# Fitting a sheet against a helix of dihydroneopterin aldolase

A helix with both bulky side chains and glycines poses a packing problem: its partner must make room for the ridges yet reach into the hollows. The target, dihydroneopterin aldolase from the TACK group of archaea, presented such a helix beside a stretch of sheet, and the binder was a 77-residue miniprotein. All structures and outcomes described here came from computation, not measurement.

Target sequence: MPTSCENAAFEAGIKLGALYHQFIGMPININMIDRVKRIIEDSIKNQPYVKDVKVHIKRDEVEKNINIFGYTTLKSRMLTVTVTVIYNDCLAKAIMDYNEELQFSLMKLVEIRRINPR

Starting binder: GSRLVQLARIDPAGRETRAAPRDGEAVIELAPDDILVALFASDDGELSLPLFPIRERSSDYRVSSEDDELRLEPVDS

Predicted complex (target, then binder):
């Protein structure tokens, strides 16, 4: 049976994977970046166990991909996402960021710690 | 070594399917563009959480760890 910290880490990964499928491919232009950031953060924050979501959309990557119609689609190379989950007495934080050498996004656990329940 | 502790598939529609490992292995259906979320734990309790975009053909796969690397073996062929 998984521990609370194992469940916390796993749920953080699930939320990053869900974020990937829900938002990669949506149309985006420069004027939408801040709104899209907030939409993604708010959408994932509603999910179970999520304490916090921080999304960074790399403006220069969006600009490089703008087509002749003035937009692009959100690509994983444009995103850095940090998700913080609390499961029972364990906090886990995971980051998803694009790895240029491997040409896809990687996920890392960057923090796991026990917290005192109130 | 590392052992597989939890496993999930997230399809392109966002639907998650979870599989509980037995003896560090699990069988799960995977298709191209699925995201595979795998949690590994080492003997000293360190956790790792690789995320794997799937590019393999649709099948059931046996998922395991070898030398801290994910292994996917088709079950039905």
């Amino acid at each position: 049976m998984p521990t609370s910290c194992e469940n916390a880490a796993f749920e953080a990964g699930i939320k990053l994977g869900a974020l990937y499928h829900q938002f990669i491919g949506m149309p985006i232009n420069i004027n939408m970046i801040d709104r899209v950031k907030r939409i993604i953060e708010d959408s994932i924050k509603n999910q179970p166990y999520v304490k916090d979501v921080k999304v960074h959309i790399k403006r220069d990557e969006v600009e490089k991909n703008i087509n002749i119609f003035g937009y692009t689609t959100l690509k994983s190379r444009m995103l850095t996402v940090t998700v913080t989950v609390i499961y029972n007495d364990c906090l886990a934080k995971a980051i998803m960021d694009y790895n240029e050498e491997l040409q896809f996004s990687l996920m890392k656990l960057v923090e796991i710690r026990r917290i005192n329940p109130r | 070594g590392s052992r597989l502790v939890q496993l999930a598939r997230i399809d392109p529609a966002g639907r998650e399917t979870r599989a509980a490992p037995r003896d560090g292995e699990a069988v799960i259906e995977l298709a191209p563009d699925d995201i595979l979320v795998a949690l590994f734990a080492s003997d000293d309790g360190e956790l790792s959480l690789p995320l794997f975009p799937i590019r393999e053909r649709s099948s059931d796969y046996r998922v395991s760890s070898e030398d801290d690397e994910l292994r996917l073996e088709p079950v039905d062929s």

On the target helix, Phe10, Ile14, Tyr20 and His21 surrounded Gly13 and Gly17. The binder covered this surface mainly with its first and fourth strands, while its fifth reached the target's Phe104, Met107 and Leu109. Each candidate was made from the best design so far, called the baseline, and compared with it. All edits were in the binder.

## The first and fifth strands

Candidate 1 combined Q6E, I10T, P12R and L51Q, and scored far below the starting design. The binder's Ile10 had lain against the target's Ile14, Gly17, Ala18 and His21. Its Gln6 had hydrogen-bonded to target Asn7, while Pro12 and Leu51 had met target His21 and Met107, respectively. The edited binder could not be placed reliably. Making three nonpolar contacts polar probably hurt, although no single edit could be blamed.

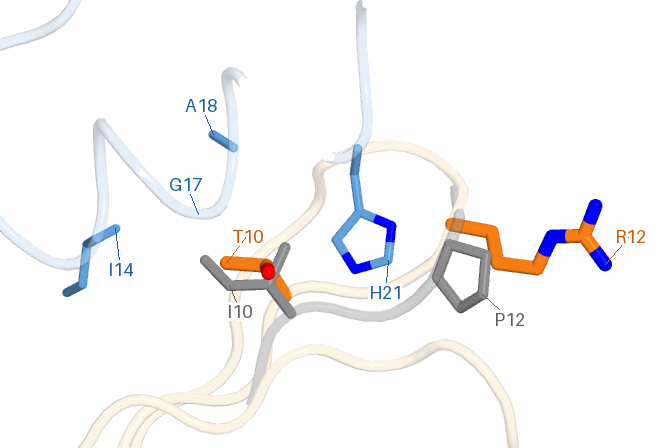
I10T and P12R near target Ile14, Gly17, Ala18 and His21, with old side chains gray, new ones orange and target residues blue. The close-ups each come from a single predicted structure, whose polar contacts are dashed; the description keeps to bonds found in a majority of the models.

Candidate 2, with L7I and L51K, outperformed the baseline in silico. Binder position 7 only grazed target Phe10 with either side chain. Lys51 gave up leucine's packing against target Met107 and merely brushed Phe104, Ser105 and Leu106, while binder Leu49 lost target Gly13. These contacts did not explain the gain. Both edits were carried forward.

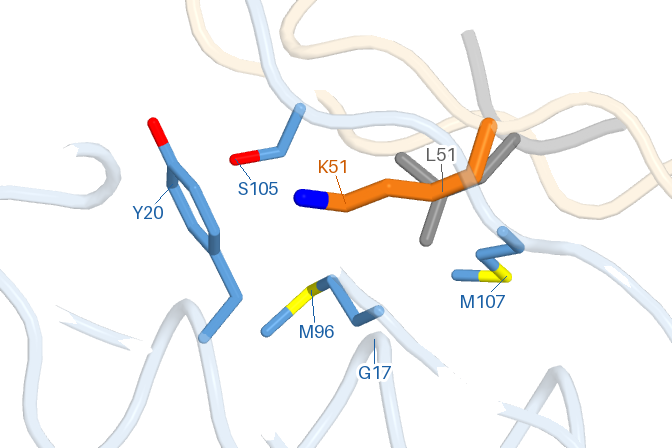
L51K among target Gly17, Tyr20, Met96, Ser105 and Met107.

For candidate 3, Q6A and P53V, the predicted effect was negative. Binder Ala6 retained target Phe10 but no longer reached Pro2. Binder Pro53, which in this baseline rested on target Tyr20, became a valine with no lasting contact. Thinner packing at either end of the helix may have accounted for the decline, and the baseline stood.

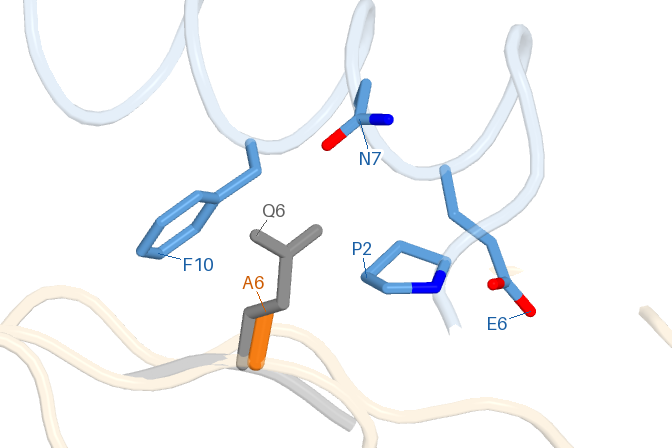
Q6A beside target Pro2, Glu6, Asn7 and Phe10.

Candidate 4 introduced E16I, L49I, K51L and P53I, and its predicted binding was stronger. Binder Ile16 met target Ile14 as glutamate had, but without bringing a charge to a nonpolar neighbor. Ile49 kept target Leu109 and exchanged Met107 for Ala9, the restored Leu51 covered target Met107, and Ile53 maintained the contact with target Tyr20.

A more hydrophobic face plausibly outweighed losses elsewhere, including the backbone hydrogen bond from binder Asp11 to target His21. The return to leucine also cautioned against crediting lysine for the earlier gain. All four edits entered the baseline.

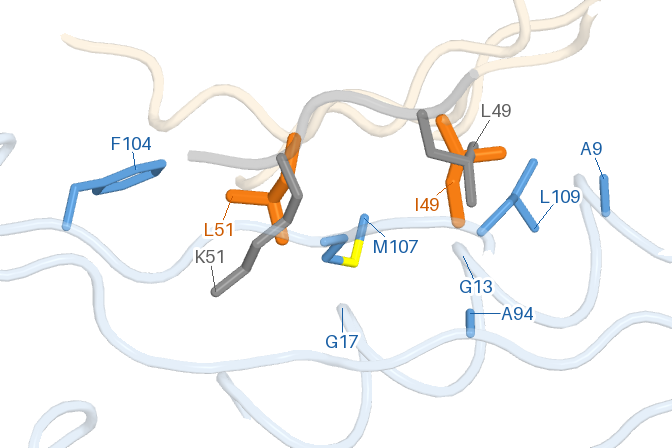
L49I and K51L with target Ala9, Gly13, Gly17, Met107 and Leu109.

## The face over the glycine-bearing helix

Candidate 5 paired A8L with I10T and underperformed by a wide margin in silico. Binder Ala8 had fitted against target Phe10 and Ile14, where leucine may have been too large. Threonine at position 10 preserved isoleucine's branching but offered a hydroxyl to a largely nonpolar patch. Without a dependable model of the complex, both explanations remained inferences, and neither edit was kept.

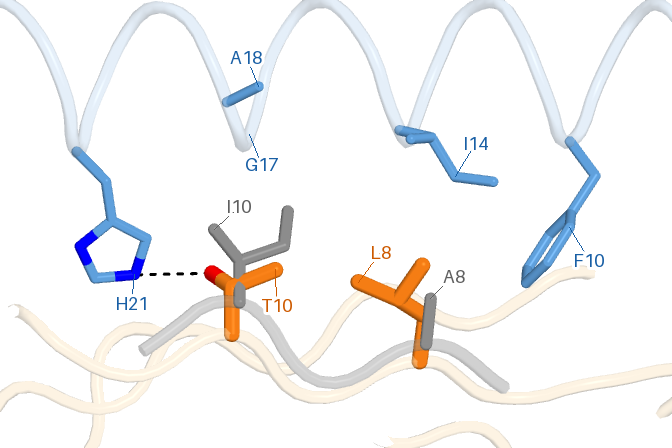
A8L and I10T against target Phe10, Ile14, Gly17, Ala18 and His21.

In candidate 6, I35L and L39N had a strongly negative predicted effect. Binder Leu35 touched the same target residues as isoleucine: Gly17, Tyr20 and His21. Asn39 stayed on target Phe10 but replaced packing against Glu6 with a hydrogen bond to its backbone. An amide must shed water to form such a bond, so the exchange may have been a poor one, though the altered shape at position 35 could also have mattered.

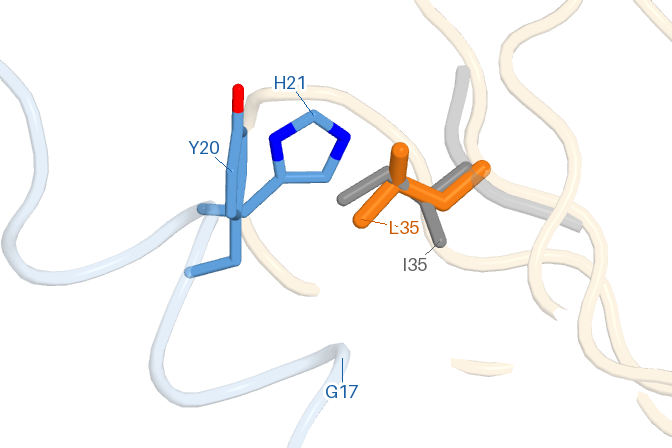
I35L next to target Gly17, Tyr20 and His21.

Candidate 7 carried V37L and P50Y and scored above the baseline. Binder Val37 had touched target Gly13 and Met107, whereas leucine spanned Phe10, Gly13 and Ile14. Glycine leaves a hollow on a helix, which the longer side chain probably filled better. Binder Gln6 also gained hydrogen bonds to target Asn7 and the backbone of Glu6. Tyr50 made no persistent contact, and the proline had only skimmed target Met107, so Leu37 was the likelier contributor, although it was not tested alone. Both edits were retained.

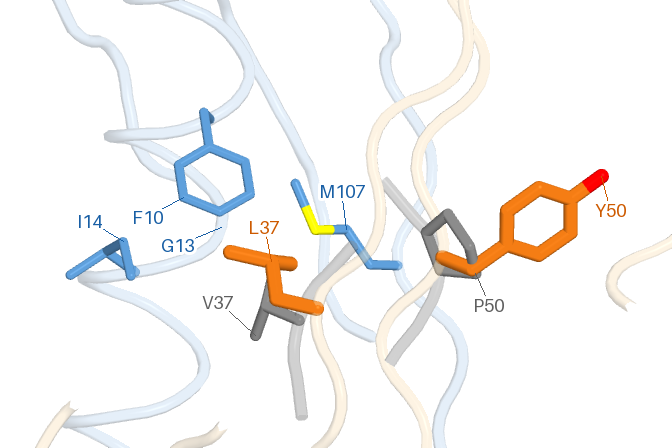
V37L and P50Y with target Phe10, Gly13, Ile14 and Met107.

## Around the start of the target helix

With I7F and A41R, candidate 8 had much weaker predicted binding. Binder Phe7 remained at the fringe of target Phe10. Arg41 formed a salt bridge with target Glu6, which alanine had scarcely reached, but binder Val5 lost its packing there and Gln6 lost both hydrogen bonds. An exposed ion pair competes with water, and this one may have displaced more useful contacts. Candidate 7 remained the baseline.

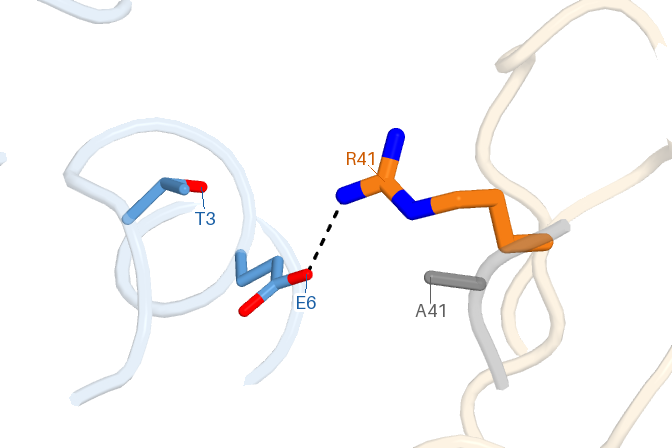
A41R near target Thr3 and Glu6.

Candidate 9, I16V with L39I, scored far below the baseline. Binder Val16 still touched target Ile14, while Ile39 kept target Phe10 and shifted from Glu6 to Ala9. The fifth strand gained contacts, but binder Arg18 lost its salt bridge to target Glu11, and Asp33 its backbone hydrogen bond to target His21. Isoleucine branches closer to the backbone than leucine, so even these conservative edits may have changed how the sheet sat.

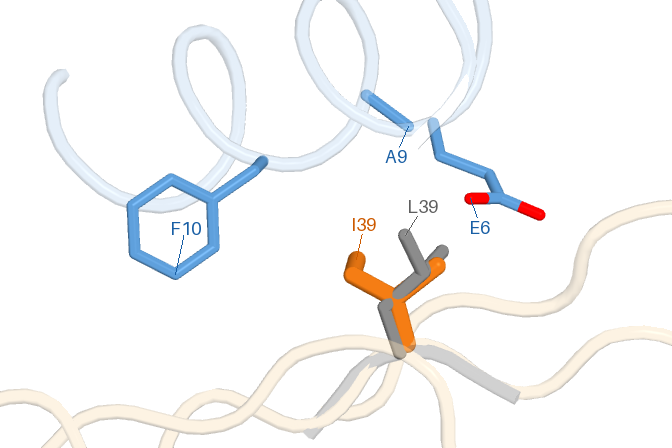
L39I beside target Glu6, Ala9 and Phe10.

## Across the nonpolar core

The predicted effect of I10V and L51R in candidate 10 was large and negative. Binder Val10 touched target Ala18 and His21 but lost Ile14, Gly17 and the backbone hydrogen bond to His21, as did neighboring Asp11 that bond. Arg51 left target Leu16, kept Met107, and added Met96, Phe104 and a hydrogen bond to the Ser105 backbone. New contacts on the target's sheet apparently could not offset a looser hold on its helix or the cost of partly burying a charge.

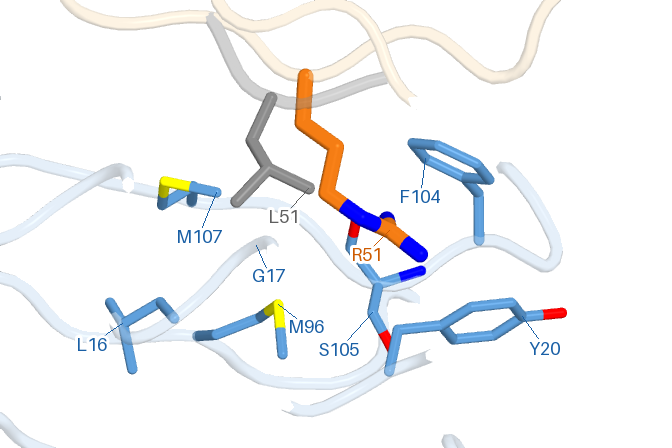
L51R among target Leu16, Tyr20, Met96, Phe104, Ser105 and Met107.

Candidate 11 brought together D34E, L37I, L39T and L47N, and greatly underperformed in silico. Binder Asp34 had been peripheral to target His21, but the three leucines had together covered target Glu6, Phe10, Gly13 and Ile14. No convincing complex emerged, probably because reshaping one leucine and making two polar broke up this strip.

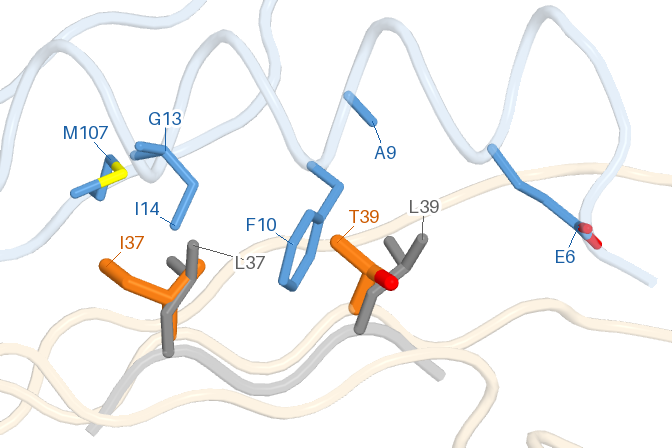
L37I and L39T with target Glu6, Ala9, Phe10, Gly13 and Ile14.

Candidate 12 contained L37N and A41R, and its predicted binding was far weaker. Binder Asn37 preserved leucine's contacts with target Phe10, Gly13 and Ile14 and added a hydrogen bond to the Phe10 backbone. Arg41 again paired with target Glu6. Burying an amide among nonpolar groups may have been costly, but A41R had appeared in another poor candidate and could have shared responsibility.

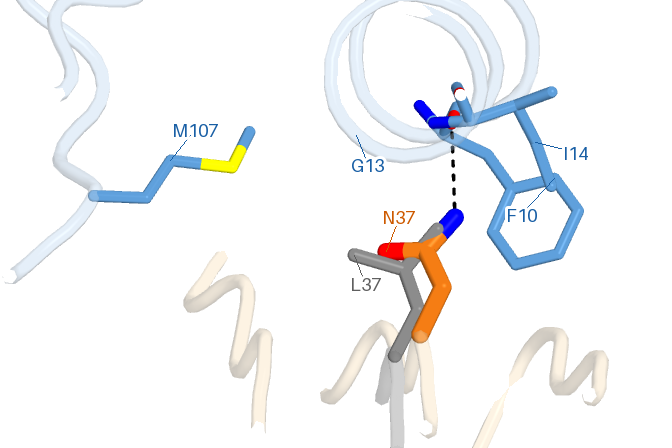
L37N against target Phe10, Gly13, Ile14 and Met107.

I10T, L39A, L47F and L51T together made candidate 13 score far below the baseline. The binder lost hydrophobic bulk at position 10 over target Gly17, at 39 over Phe10, and at 51 over Leu16 and Met107. Its Leu47, previously against target Glu6, became a rigid ring. The model gave no trustworthy placement, consistent with several supports being disturbed at once.

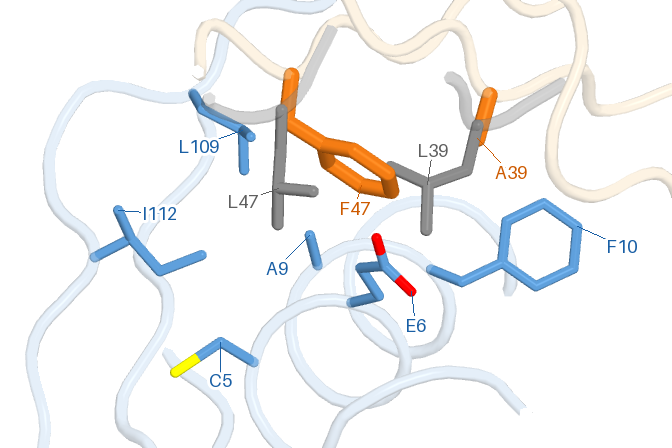
L47F and L39A near target Cys5, Glu6, Ala9, Phe10, Leu109 and Ile112.

Candidate 14, with L37R and F52H, underperformed severely in silico. Binder Phe52 had made only glancing contact with target Phe104, whereas Leu37 had occupied the hollow at target Gly13. A long, charged side chain in that hollow was the more plausible cause, although the new binding arrangement was too uncertain to show it.

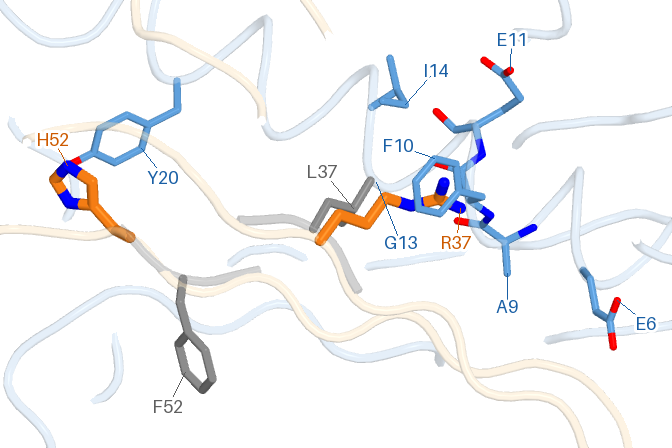
L37R and F52H laid onto the earlier design's pose, with target Glu6, Phe10, Gly13, Ile14 and Tyr20.

For candidate 15, I10F and L39K, predicted binding was much weaker. Binder Phe10 lay against target Pro2, Glu6 and Phe10, at the opposite end of the helix from isoleucine's site. Lys39 had no stable contact in place of leucine's with target Glu6 and Phe10. The binder had evidently moved, perhaps because its original position could not accommodate the ring, the charge or both.

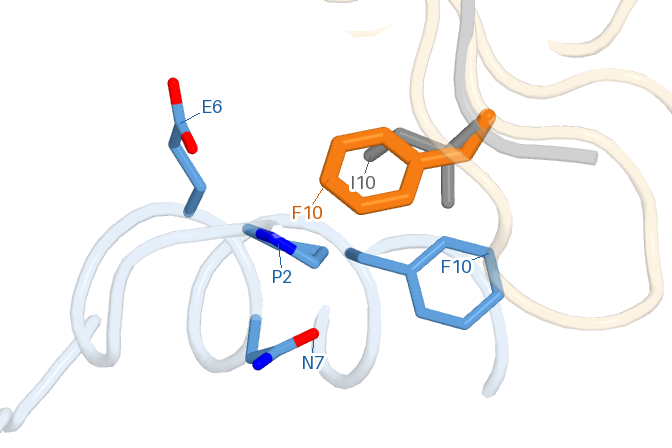
I10F with the old binder laid onto the new pose, beside target Pro2, Glu6, Asn7 and Phe10.

Candidate 16 joined L37F to L47K, with a sharply negative predicted effect. No reliable complex was obtained. Phenylalanine may have overfilled leucine's space between target Phe10 and Ile14, and lysine offered no evident rescue despite replacing a residue that had packed against the target's acidic Glu6.

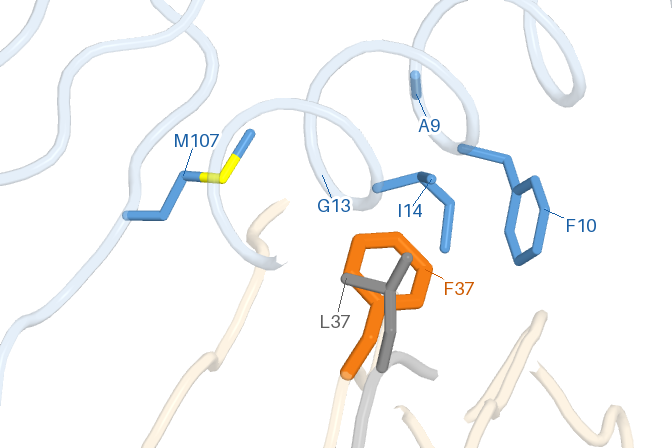
L37F among target Ala9, Phe10, Gly13, Ile14 and Met107.

Candidate 17, carrying I10A and I53V, scored far below the baseline. Binder Val53 still rested on target Tyr20, but Ala10 gave up target Ile14 and Gly17 and hardly reached His21. Binder Gln6 lost its hydrogen bonds too. The pattern suggested that isoleucine's bulk at position 10 helped seat the entire first strand.

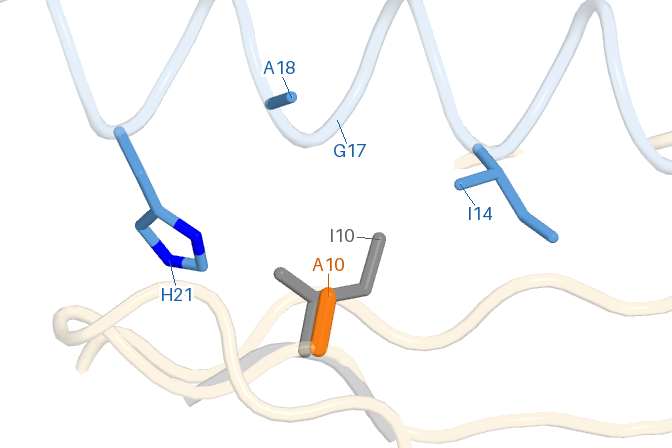
I10A beside target Ile14, Gly17, Ala18 and His21.

## The whole interface

Candidate 7 was the best design overall, with a confidently modelled interface and much stronger predicted binding than the start. It carried L7I, E16I, V37L, L49I, P50Y and P53I, with position 51 back at leucine.

Final binder: GSRLVQIARIDPAGRITRAAPRDGEAVIELAPDDILLALFASDDGELSIYLFIIRERSSDYRVSSEDDELRLEPVDS

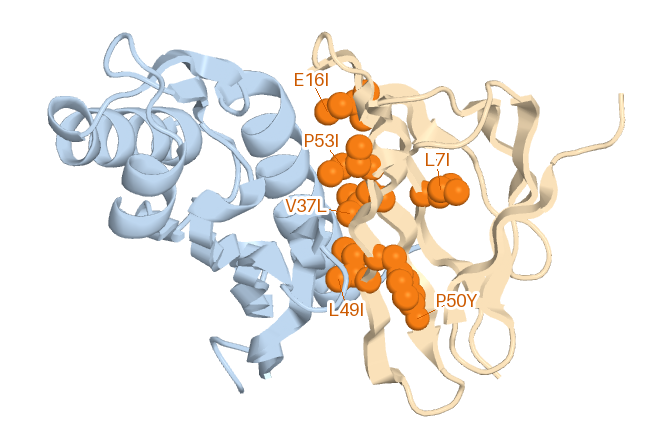
The final complex, with the target pale blue, the binder pale orange and side chains that differ from the start as orange spheres.

The predictions favored a continuous face of medium-sized aliphatic side chains, although edits always came in groups and individual preferences were inferred. At its center were binder Ile10 and Ile35 over target Gly17 and His21, Leu37 over Gly13, and Leu39 against Glu6 and Phe10. Around them, binder Ile16, Leu47, Ile49 and Ile53 covered target Ile14, Glu6, Leu109 and Tyr20, respectively. Leucine at binder position 51 suited target Met107, though lysine had been tolerated there.

The favored polar contacts lay at the rim: binder Gln6 with target Glu6 and Asn7, Arg18 with target Glu11, and the binder backbone with target His21. The predictions disfavored designs that shrank or enlarged Ile10, put polar or charged groups at positions 10, 37, 39 or 47, or placed aromatic rings in that core. An added hydrogen bond or salt bridge, such as that from Arg41, was no substitute in these models for a close nonpolar fit.